The site on this target, an FHA domain-containing protein from an unclassified Variovorax, posed a mixed chemical problem. Its strands offered backbone amides and carbonyls that needed hydrogen-bond partners, while its nonpolar side chains lay interspersed with arginines and aspartate. A binder had to cover the nonpolar surface without stranding these polar groups. All structures and effects described here came from computational prediction, not measurement, and may not reflect real binding.

Target sequence: MKRSLLRLDEGLSRLIVFSGAHALLGRDGVCDVVVSDTSVSRQHACIEMPDDAPAAIRDLHSLNGVFVNERLVDERQALQHLDVLKIGKTRFRFFEVESYRDSDLMISSS

The starting binder was a nanobody (VHH) of 124 residues: QVQLVESVGGLVQPGDSLRLSCAASGPSFSRYAMAWFRQVPGKEREFVSHIGRSPVVIYADSVEGRFTISRDSAKRTVYLQMNTLAPEDTAAYYCAASYRPRSIDIRDSDFESWGQGTLVTVSS

Co-folded model of the target and the binder:
Amino acid sequence: MKRSLLRLDEGLSRLIVFSGAHALLGRDGVCDVVVSDTSVSRQHACIEMPDDAPAAIRDLHSLNGVFVNERLVDERQALQHLDVLKIGKTRFRFFEVESYRDSDLMISSS
Amino acid sequence: QVQLVESVGGLVQPGDSLRLSCAASGPSFSRYAMAWFRQVPGKEREFVSHIGRSPVVIYADSVEGRFTISRDSAKRTVYLQMNTLAPEDTAAYYCAASYRPRSIDIRDSDFESWGQGTLVTVSS
Repeated sequence: MKRSLLRLDEGLSRLIVFSGAHALLGRDGVCDVVVSDTSVSRQHACIEMPDDAPAAIRDLHSLNGVFVNERLVDERQALQHLDVLKIGKTRFRFFEVESYRDSDLMISSS
Repeated sequence: QVQLVESVGGLVQPGDSLRLSCAASGPSFSRYAMAWFRQVPGKEREFVSHIGRSPVVIYADSVEGRFTISRDSAKRTVYLQMNTLAPEDTAAYYCAASYRPRSIDIRDSDFESWGQGTLVTVSS
């Protein structure tokens, strides 16, 4: 599974591509995804991305909460492709696409 | 204080691929984030891609799915694999480095070290 976030803010699109099993989101520079927005807690949320299980977002006791498709997350919420995540005022679209290990066969169809 | 040297660019046809490399000299290669920027004459320098401390890589929307950034710590080198090149990709490409954390709003002012730039021309 390849997982990414697309920032949805007007005028500044960034695709954030993950390669690890976890990503820390927050305002603090120690985070993997650093969001410079005072409405975002220093360590706001964690995205869990196991290779063989569904991804999820976990609220790390943030001040303003974590939302998935406009619904407040109670500790942890499983993520699906195209879900919209919100931390503070910052919104992301979550992408989850099949990792092409199937294309590892390297066999052209003809 | 880190020195950055980009590979020679090139002249290519639309649809071609080209790989740029950026060799870094100096201590602690694994501690700094690396980025690619590009500049068309008469325009502002624009962000292309960023690779920091694992596990996150960031791309400008305009290159999503076509460009891939990677890092080889043993060779102290960052690569930009550019596939499906179009005339709009014609620019001077710059490698940049910073030791400091970066927000996802990556700007050229966030980087302390820069390569000399290398020209990539996609014929039209």

Residues were numbered sequentially along each chain, not by an antibody convention. In the starting model, the binder's CDR2 ran alongside target residues Leu15 to Ser19, its CDR3 reached target Arg7, Arg14 and Val34, and its framework added a few contacts. Each variant was built on the current lead, initially the starting design, and replaced it only if predicted to bind better.

## Variant V56A

V56A was predicted to weaken affinity for the target greatly. Binder Val56, in CDR2, had rested against target Phe18 and Asp32, whereas the alanine variant could not be placed reliably on the target. Removing two methyl groups probably left too little side chain to cover the phenylalanine ring.

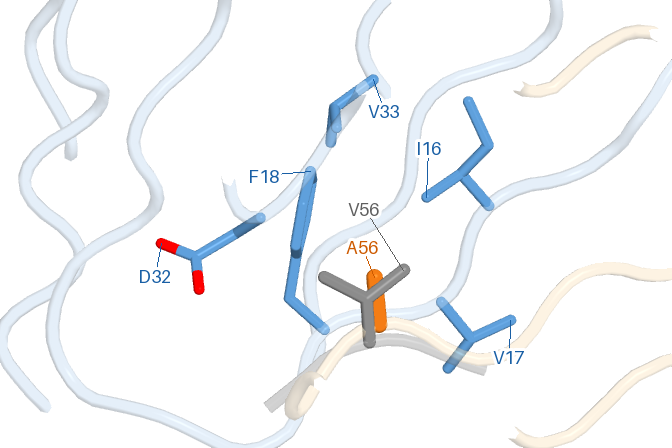
V56A near target Phe18 and Asp32, with the old side chain in gray, the new one in orange and target residues in blue. Here and below, any dashes link polar atoms that lie close in one sampled model; a bond that most other predictions lack is treated as absent in the text.

## Variant I58N

Introduced into the binder, I58N severely compromised the predicted affinity. Ile58 of CDR2 had lain against target Arg14 and Ile16; with asparagine, the binding geometry became uncertain. A short polar amide was presumably a poor substitute for a branched hydrocarbon at this contact.

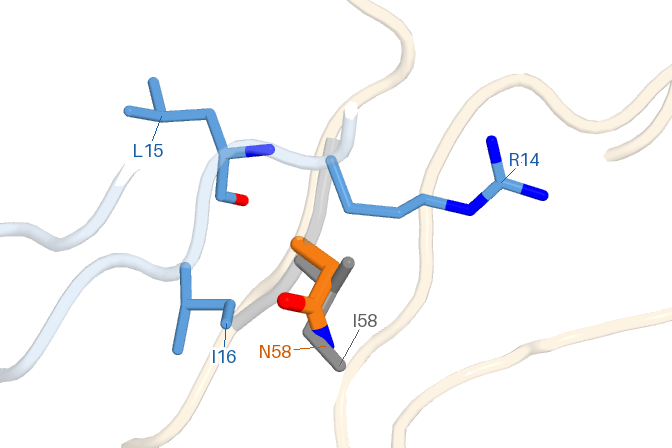
I58N laid onto the earlier design's pose, beside target Arg14, Leu15 and Ile16.

## Variant I58Y

With I58Y in place, the binder was expected to bind much more loosely. No dependable complex emerged to replace the one in which Ile58 met target Arg14 and Ile16. Tyrosine offered ample nonpolar surface, so this position appeared to depend on size and shape as well.

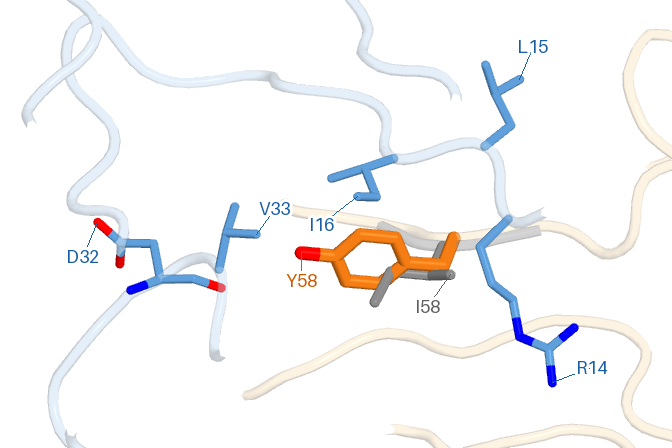
I58Y superimposed on the earlier pose, with target Arg14, Ile16 and Val33.

## Variant S54W/I104Q

Bearing S54W/I104Q, the binder was predicted to bind far less strongly, and its placement was unresolved. Ser54 of CDR2 had only grazed target Ser19 and Asp32. Ile104 of CDR3 had nestled against target Arg7, Ile16 and Phe92 and formed a backbone-to-backbone hydrogen bond with target Val34. A polar glutamine in that largely nonpolar setting was a plausible cause, but the bulky tryptophan could also have been responsible.

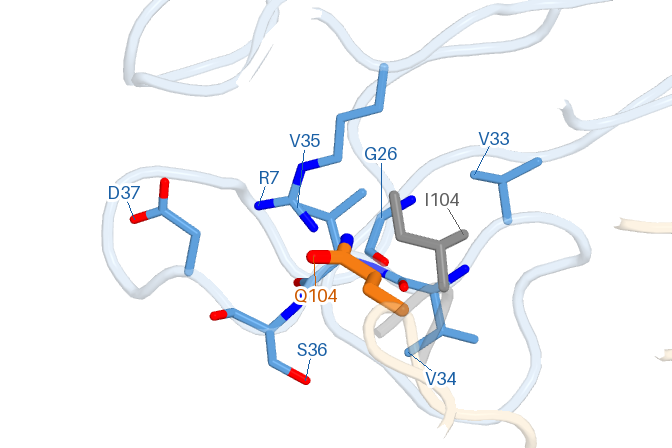
I104Q laid onto the earlier pose, near target Arg7, Val33 and Val34.

## Variant V57H

Relative to the current lead, V57H made the modelled interaction neither appreciably stronger nor weaker. Histidine preserved the hydrogen bond between the backbones of binder residue 57 and target Val17. Because this CDR2 contact used the main chain, the side chain apparently had some freedom. Val57 was retained.

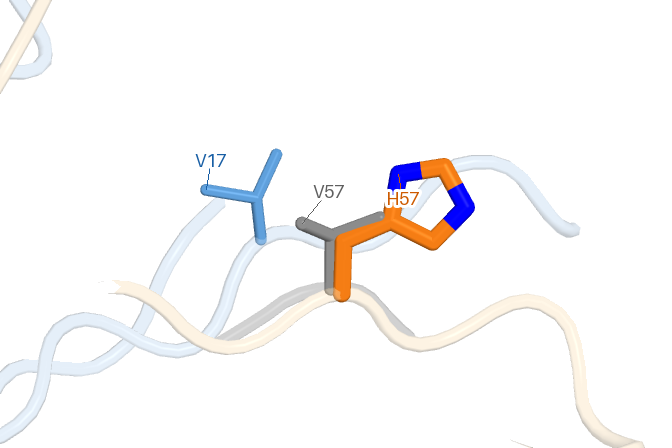
V57H beside target Val17.

## Variant I106W

When I106W was tried, computed binding dropped sharply. The backbone of Ile106, in CDR3, had hydrogen-bonded to target Arg14, but the tryptophan variant had no well-defined docking position. The large, rigid indole may have disturbed the loop or crowded the arginine.

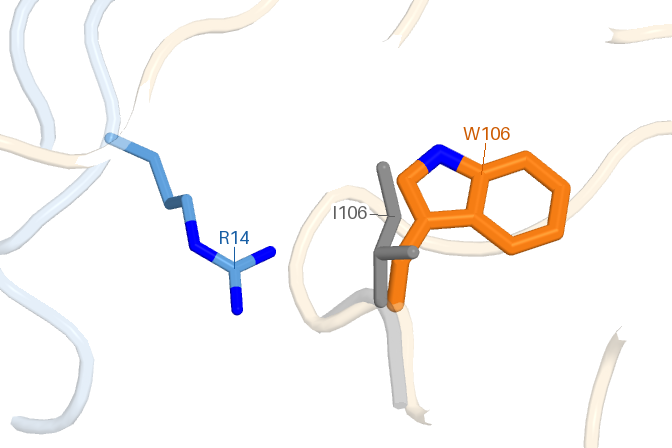
I106W beside target Arg14.

## Variant R102E

R102E left the predicted affinity essentially as it was. Both arginine and glutamate at this CDR3 position made only glancing contact with target Val34. Tolerance of a full charge reversal suggested that the side chain contributed little to the interface, and the mutation was not kept.

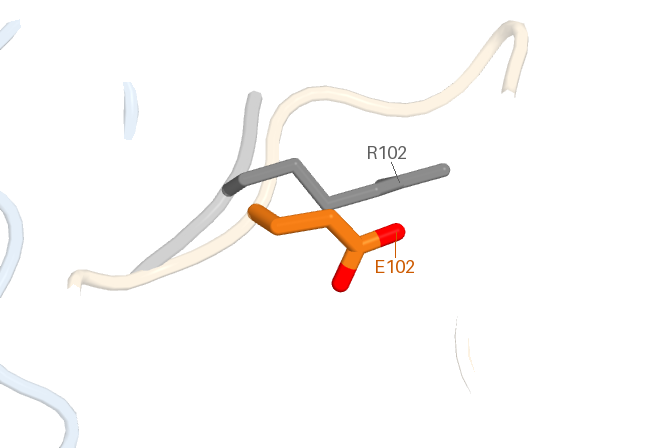
R102E, with no target residue close enough to be drawn.

## Variant R53N/S54R

Introduced together, R53N/S54R improved the predicted affinity. In CDR2, Arg53 had just brushed target Gly29, and Asn53 made no persistent contact. Where Ser54 had skimmed target Ser19 and Asp32, Arg54 hydrogen-bonded to the backbone of target Gly29 and Val30 and lay against Val30 and Asp32. A long, cationic hydrogen-bond donor seemed well suited to this acidic loop, although neither mutation was tested alone. Both were carried into the new lead.

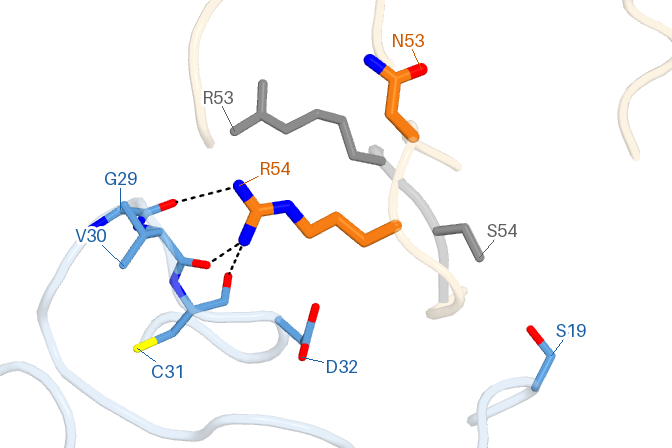
R53N/S54R beside target Ser19 and the Gly29 to Asp32 segment.

## Variant Y59D

Once Y59D was made, the binder was expected to hold the target far more loosely. Tyr59 of CDR2 had paired its backbone with target Leu15 and leaned on target Val17; the aspartate variant yielded no trustworthy arrangement. A small charged group probably could not replace the ring beside these nonpolar residues.

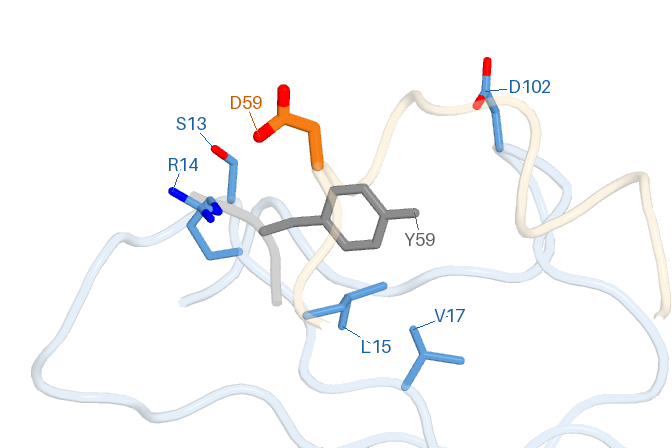
Y59D near target Leu15, Val17 and Asp102.

## Variant R54A/D105F

Carrying R54A/D105F, the binder was predicted to bind much less strongly and could not be docked with confidence. Alanine removed the side chain with which Arg54 had engaged target Gly29, Val30 and Asp32. Phenylalanine removed the carboxylate with which Asp105, in CDR3, had formed a salt bridge to target Arg7. Either loss could have accounted for the result.

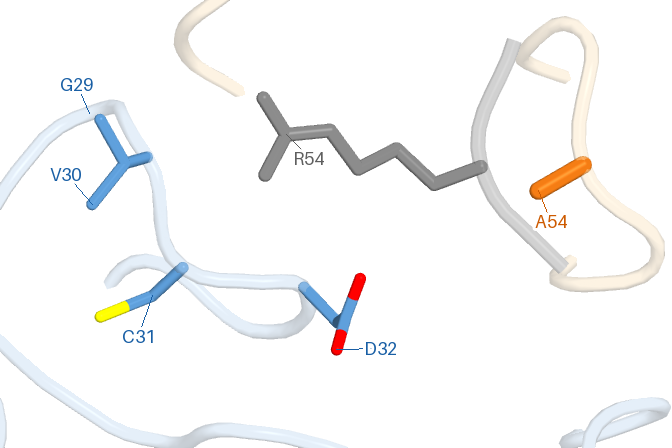
R54A superimposed on the earlier pose, beside target Gly29, Val30 and Asp32.

## Variant I106M

Relative to the current lead, I106M strengthened the modelled interaction. Ile106 had made a backbone hydrogen bond to target Arg14, whereas Met106 approached that residue only marginally, so its contacts did not explain the gain. A flexible, unbranched side chain may have let CDR3 settle in a way that isoleucine and tryptophan did not. This variant became the current lead.

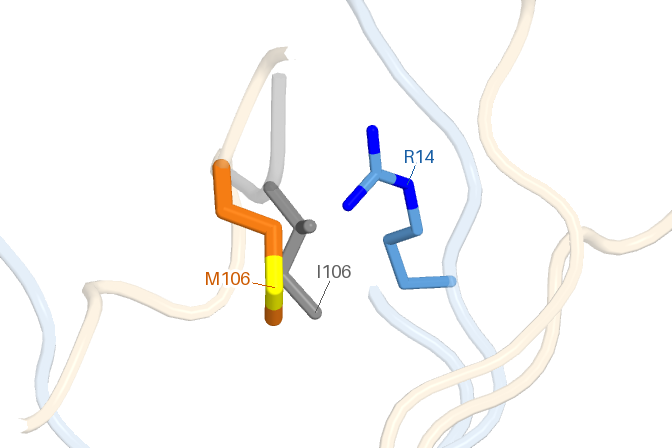
I106M beside target Arg14.

## Variant S103H/R107W

With S103H/R107W, computed binding fell steeply. In CDR3, Ser103 had hydrogen-bonded to target Ser36, while His103 merely grazed target Val34. Trp107 settled against target Leu12, which Arg107 had scarcely reached, but binder Tyr59 lost its side-chain contact with target Leu15. The added nonpolar contact apparently failed to offset these losses, and the two mutations' effects could not be separated.

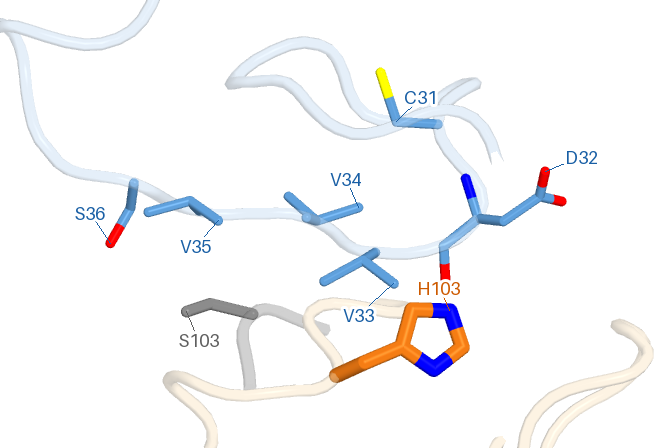
S103H near target Val34, Val35 and Ser36.

## Variant Y59R

Y59R was predicted to reduce affinity drastically, leaving the binder's position in doubt. In the current lead, Tyr59 had covered target Leu15 and Val17 while bonding to the Leu15 backbone. Since both charges fared badly here, this patch probably favored a neutral, largely nonpolar side chain.

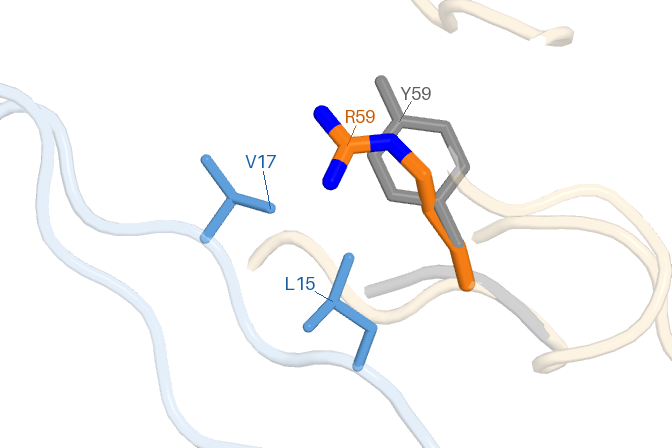
Y59R laid onto the earlier pose, beside target Leu15 and Val17.

## Variant V57G

Introduced into the binder, V57G heavily compromised the expected affinity, and no reliable complex was obtained. Valine and histidine had both supported the backbone hydrogen bond to target Val17. Glycine had the same bonding groups, but its flexibility probably destabilized the extended conformation that presented them.

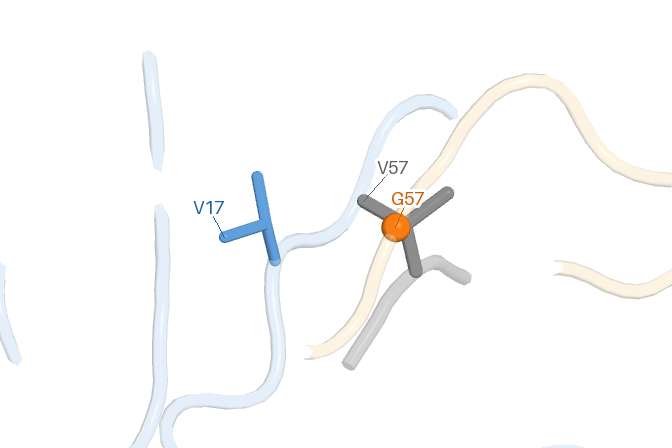
V57G superimposed on the earlier pose, next to target Val17.

## Variant R54W/Y59W

With R54W/Y59W in place, the binder was predicted to bind far more loosely, in no definite orientation. In the current lead, Arg54 had bonded to the backbone of target Val30 and formed a salt bridge with target Asp32, which tryptophan could not reproduce. The second indole may also have fitted target Leu15 and Val17 less well than Tyr59, but its effect was not isolated.

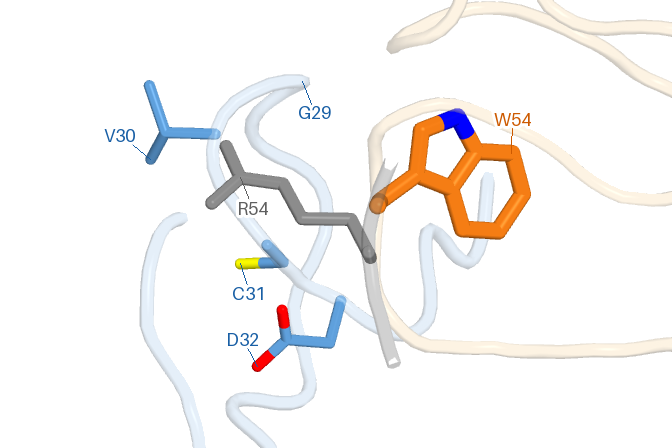
R54W laid onto the earlier pose, near target Val30 and Asp32.

## Variant V56L/I58P

Bearing V56L/I58P, the binder was expected to bind much less strongly. Val56 had contacted target Phe18 and Asp32, and Ile58 target Arg14, but the variant's placement was too uncertain to assign contacts. Proline restricts the backbone and may have distorted the CDR2 strand. Leucine, which branches farther from the backbone than valine, could have contributed too.

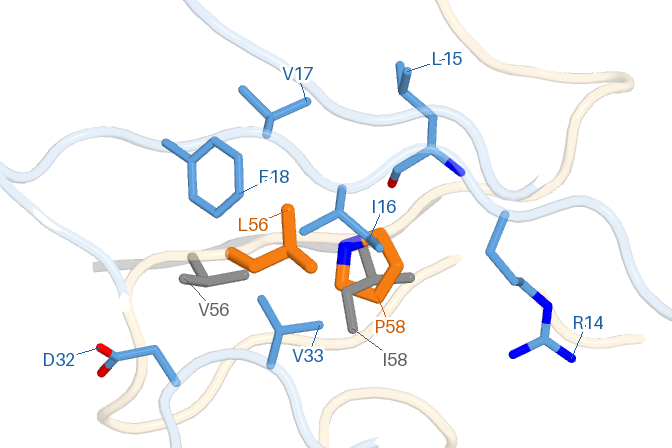
V56L/I58P superimposed on the earlier pose, with target Arg14 to Phe18, Asp32 and Val33.

## Variant R54Y/I104V

Relative to the current lead, R54Y/I104V made the modelled interaction far weaker, with no credible docked structure. Tyrosine lacked the charge that had paired Arg54 with target Asp32. Ile104 had fitted against target Arg7, Ile16 and Phe92, its backbone bonded to target Arg14 and Val34, and valine was one carbon shorter. The lost salt bridge, a looser fit or both may have been responsible.

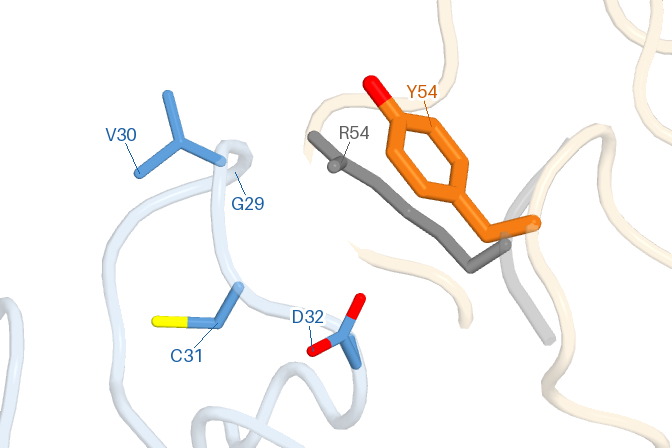
R54Y laid onto the earlier pose, beside target Gly29, Val30 and Asp32.

## Variant P55G

When P55G was tested, computed binding declined sharply. Pro55 of CDR2 had made two hydrogen bonds to target Ser19 through its backbone and rested against target Gly20. Gly55 kept one bond but lost the backbone-to-backbone bond and the Gly20 contact. Binder Arg54 and Val56 also stopped fitting closely against target Asp32, suggesting that the rigid proline had organized its neighbors.

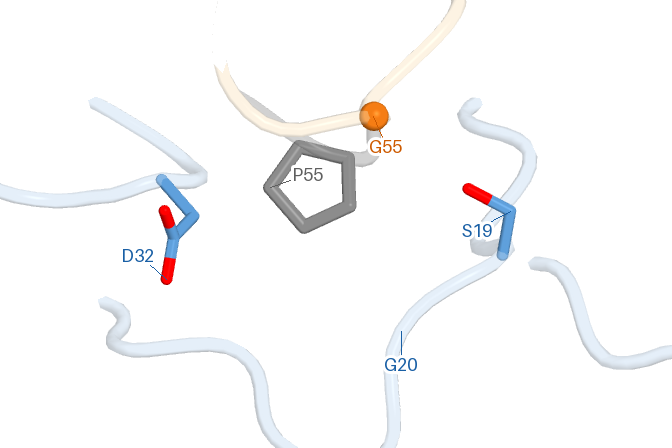
P55G near target Ser19, Gly20 and Asp32.

## Variant V56I

V56I left the predicted affinity about the same and was not adopted. Like valine, isoleucine contacted target Phe18, but it exchanged target Asp32 for Ile16. Binder Arg54 gained a hydrogen bond to the backbone of target Gly29 and lost its salt bridge with Asp32. These changes seemingly balanced, consistent with a preference for a beta-branched hydrocarbon at position 56.

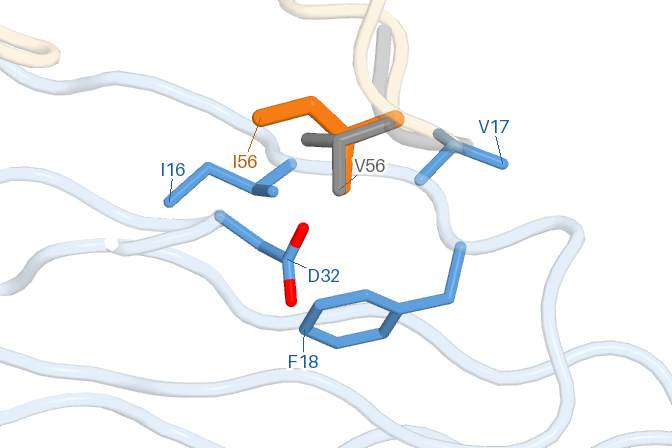
V56I beside target Ile16, Phe18 and Asp32.

## The best design and the site's preferences

The best design carried R53N/S54R/I106M. It was predicted to bind far better than the starting nanobody, with a confidently modelled interface.

Final sequence: QVQLVESVGGLVQPGDSLRLSCAASGPSFSRYAMAWFRQVPGKEREFVSHIGNRPVVIYADSVEGRFTISRDSAKRTVYLQMNTLAPEDTAAYYCAASYRPRSIDMRDSDFESWGQGTLVTVSS

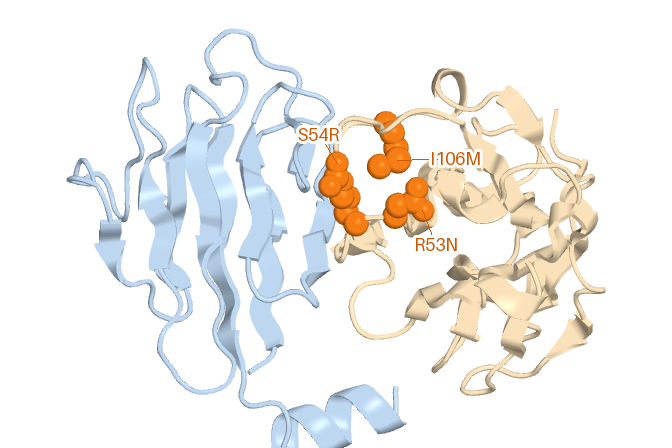
The final complex, with the target in pale blue, the binder in pale orange and the side chains changed by R53N/S54R/I106M as orange spheres.

The predictions favored a well-ordered CDR2 whose backbone paired with target Leu15, Val17 and Ser19. On the binder, this meant a rigid Pro55, valine or isoleucine at 56, valine or histidine at 57, an aliphatic Ile58 against target Arg14, and Tyr59 over target Leu15 and Val17. Arg54, introduced together with Asn53, supplied hydrogen bonding and positive charge to the target's Val30 to Asp32 loop. Framework residues Phe47, Asp61 and Glu64 contacted target Arg14, Ser13 and Leu15, respectively, but were not varied.

In CDR3, the favored arrangement placed Ser103 by target Ser36, the nonpolar Ile104 against target Ile16 and Phe92, and the acidic Asp105 opposite target Arg7. These three, like Arg54, were changed only in double mutants, so their individual importance remained an inference. Position 106 did best with methionine, and position 102 accepted either charge.

The predictions argued against glycine at binder positions 55 and 57, alanine at 56, asparagine or tyrosine at 58, either charge at 59, and tryptophan at 106. Overall, they favored closely fitted nonpolar side chains along a firmly paired strand, flanked by charges complementary to the target's.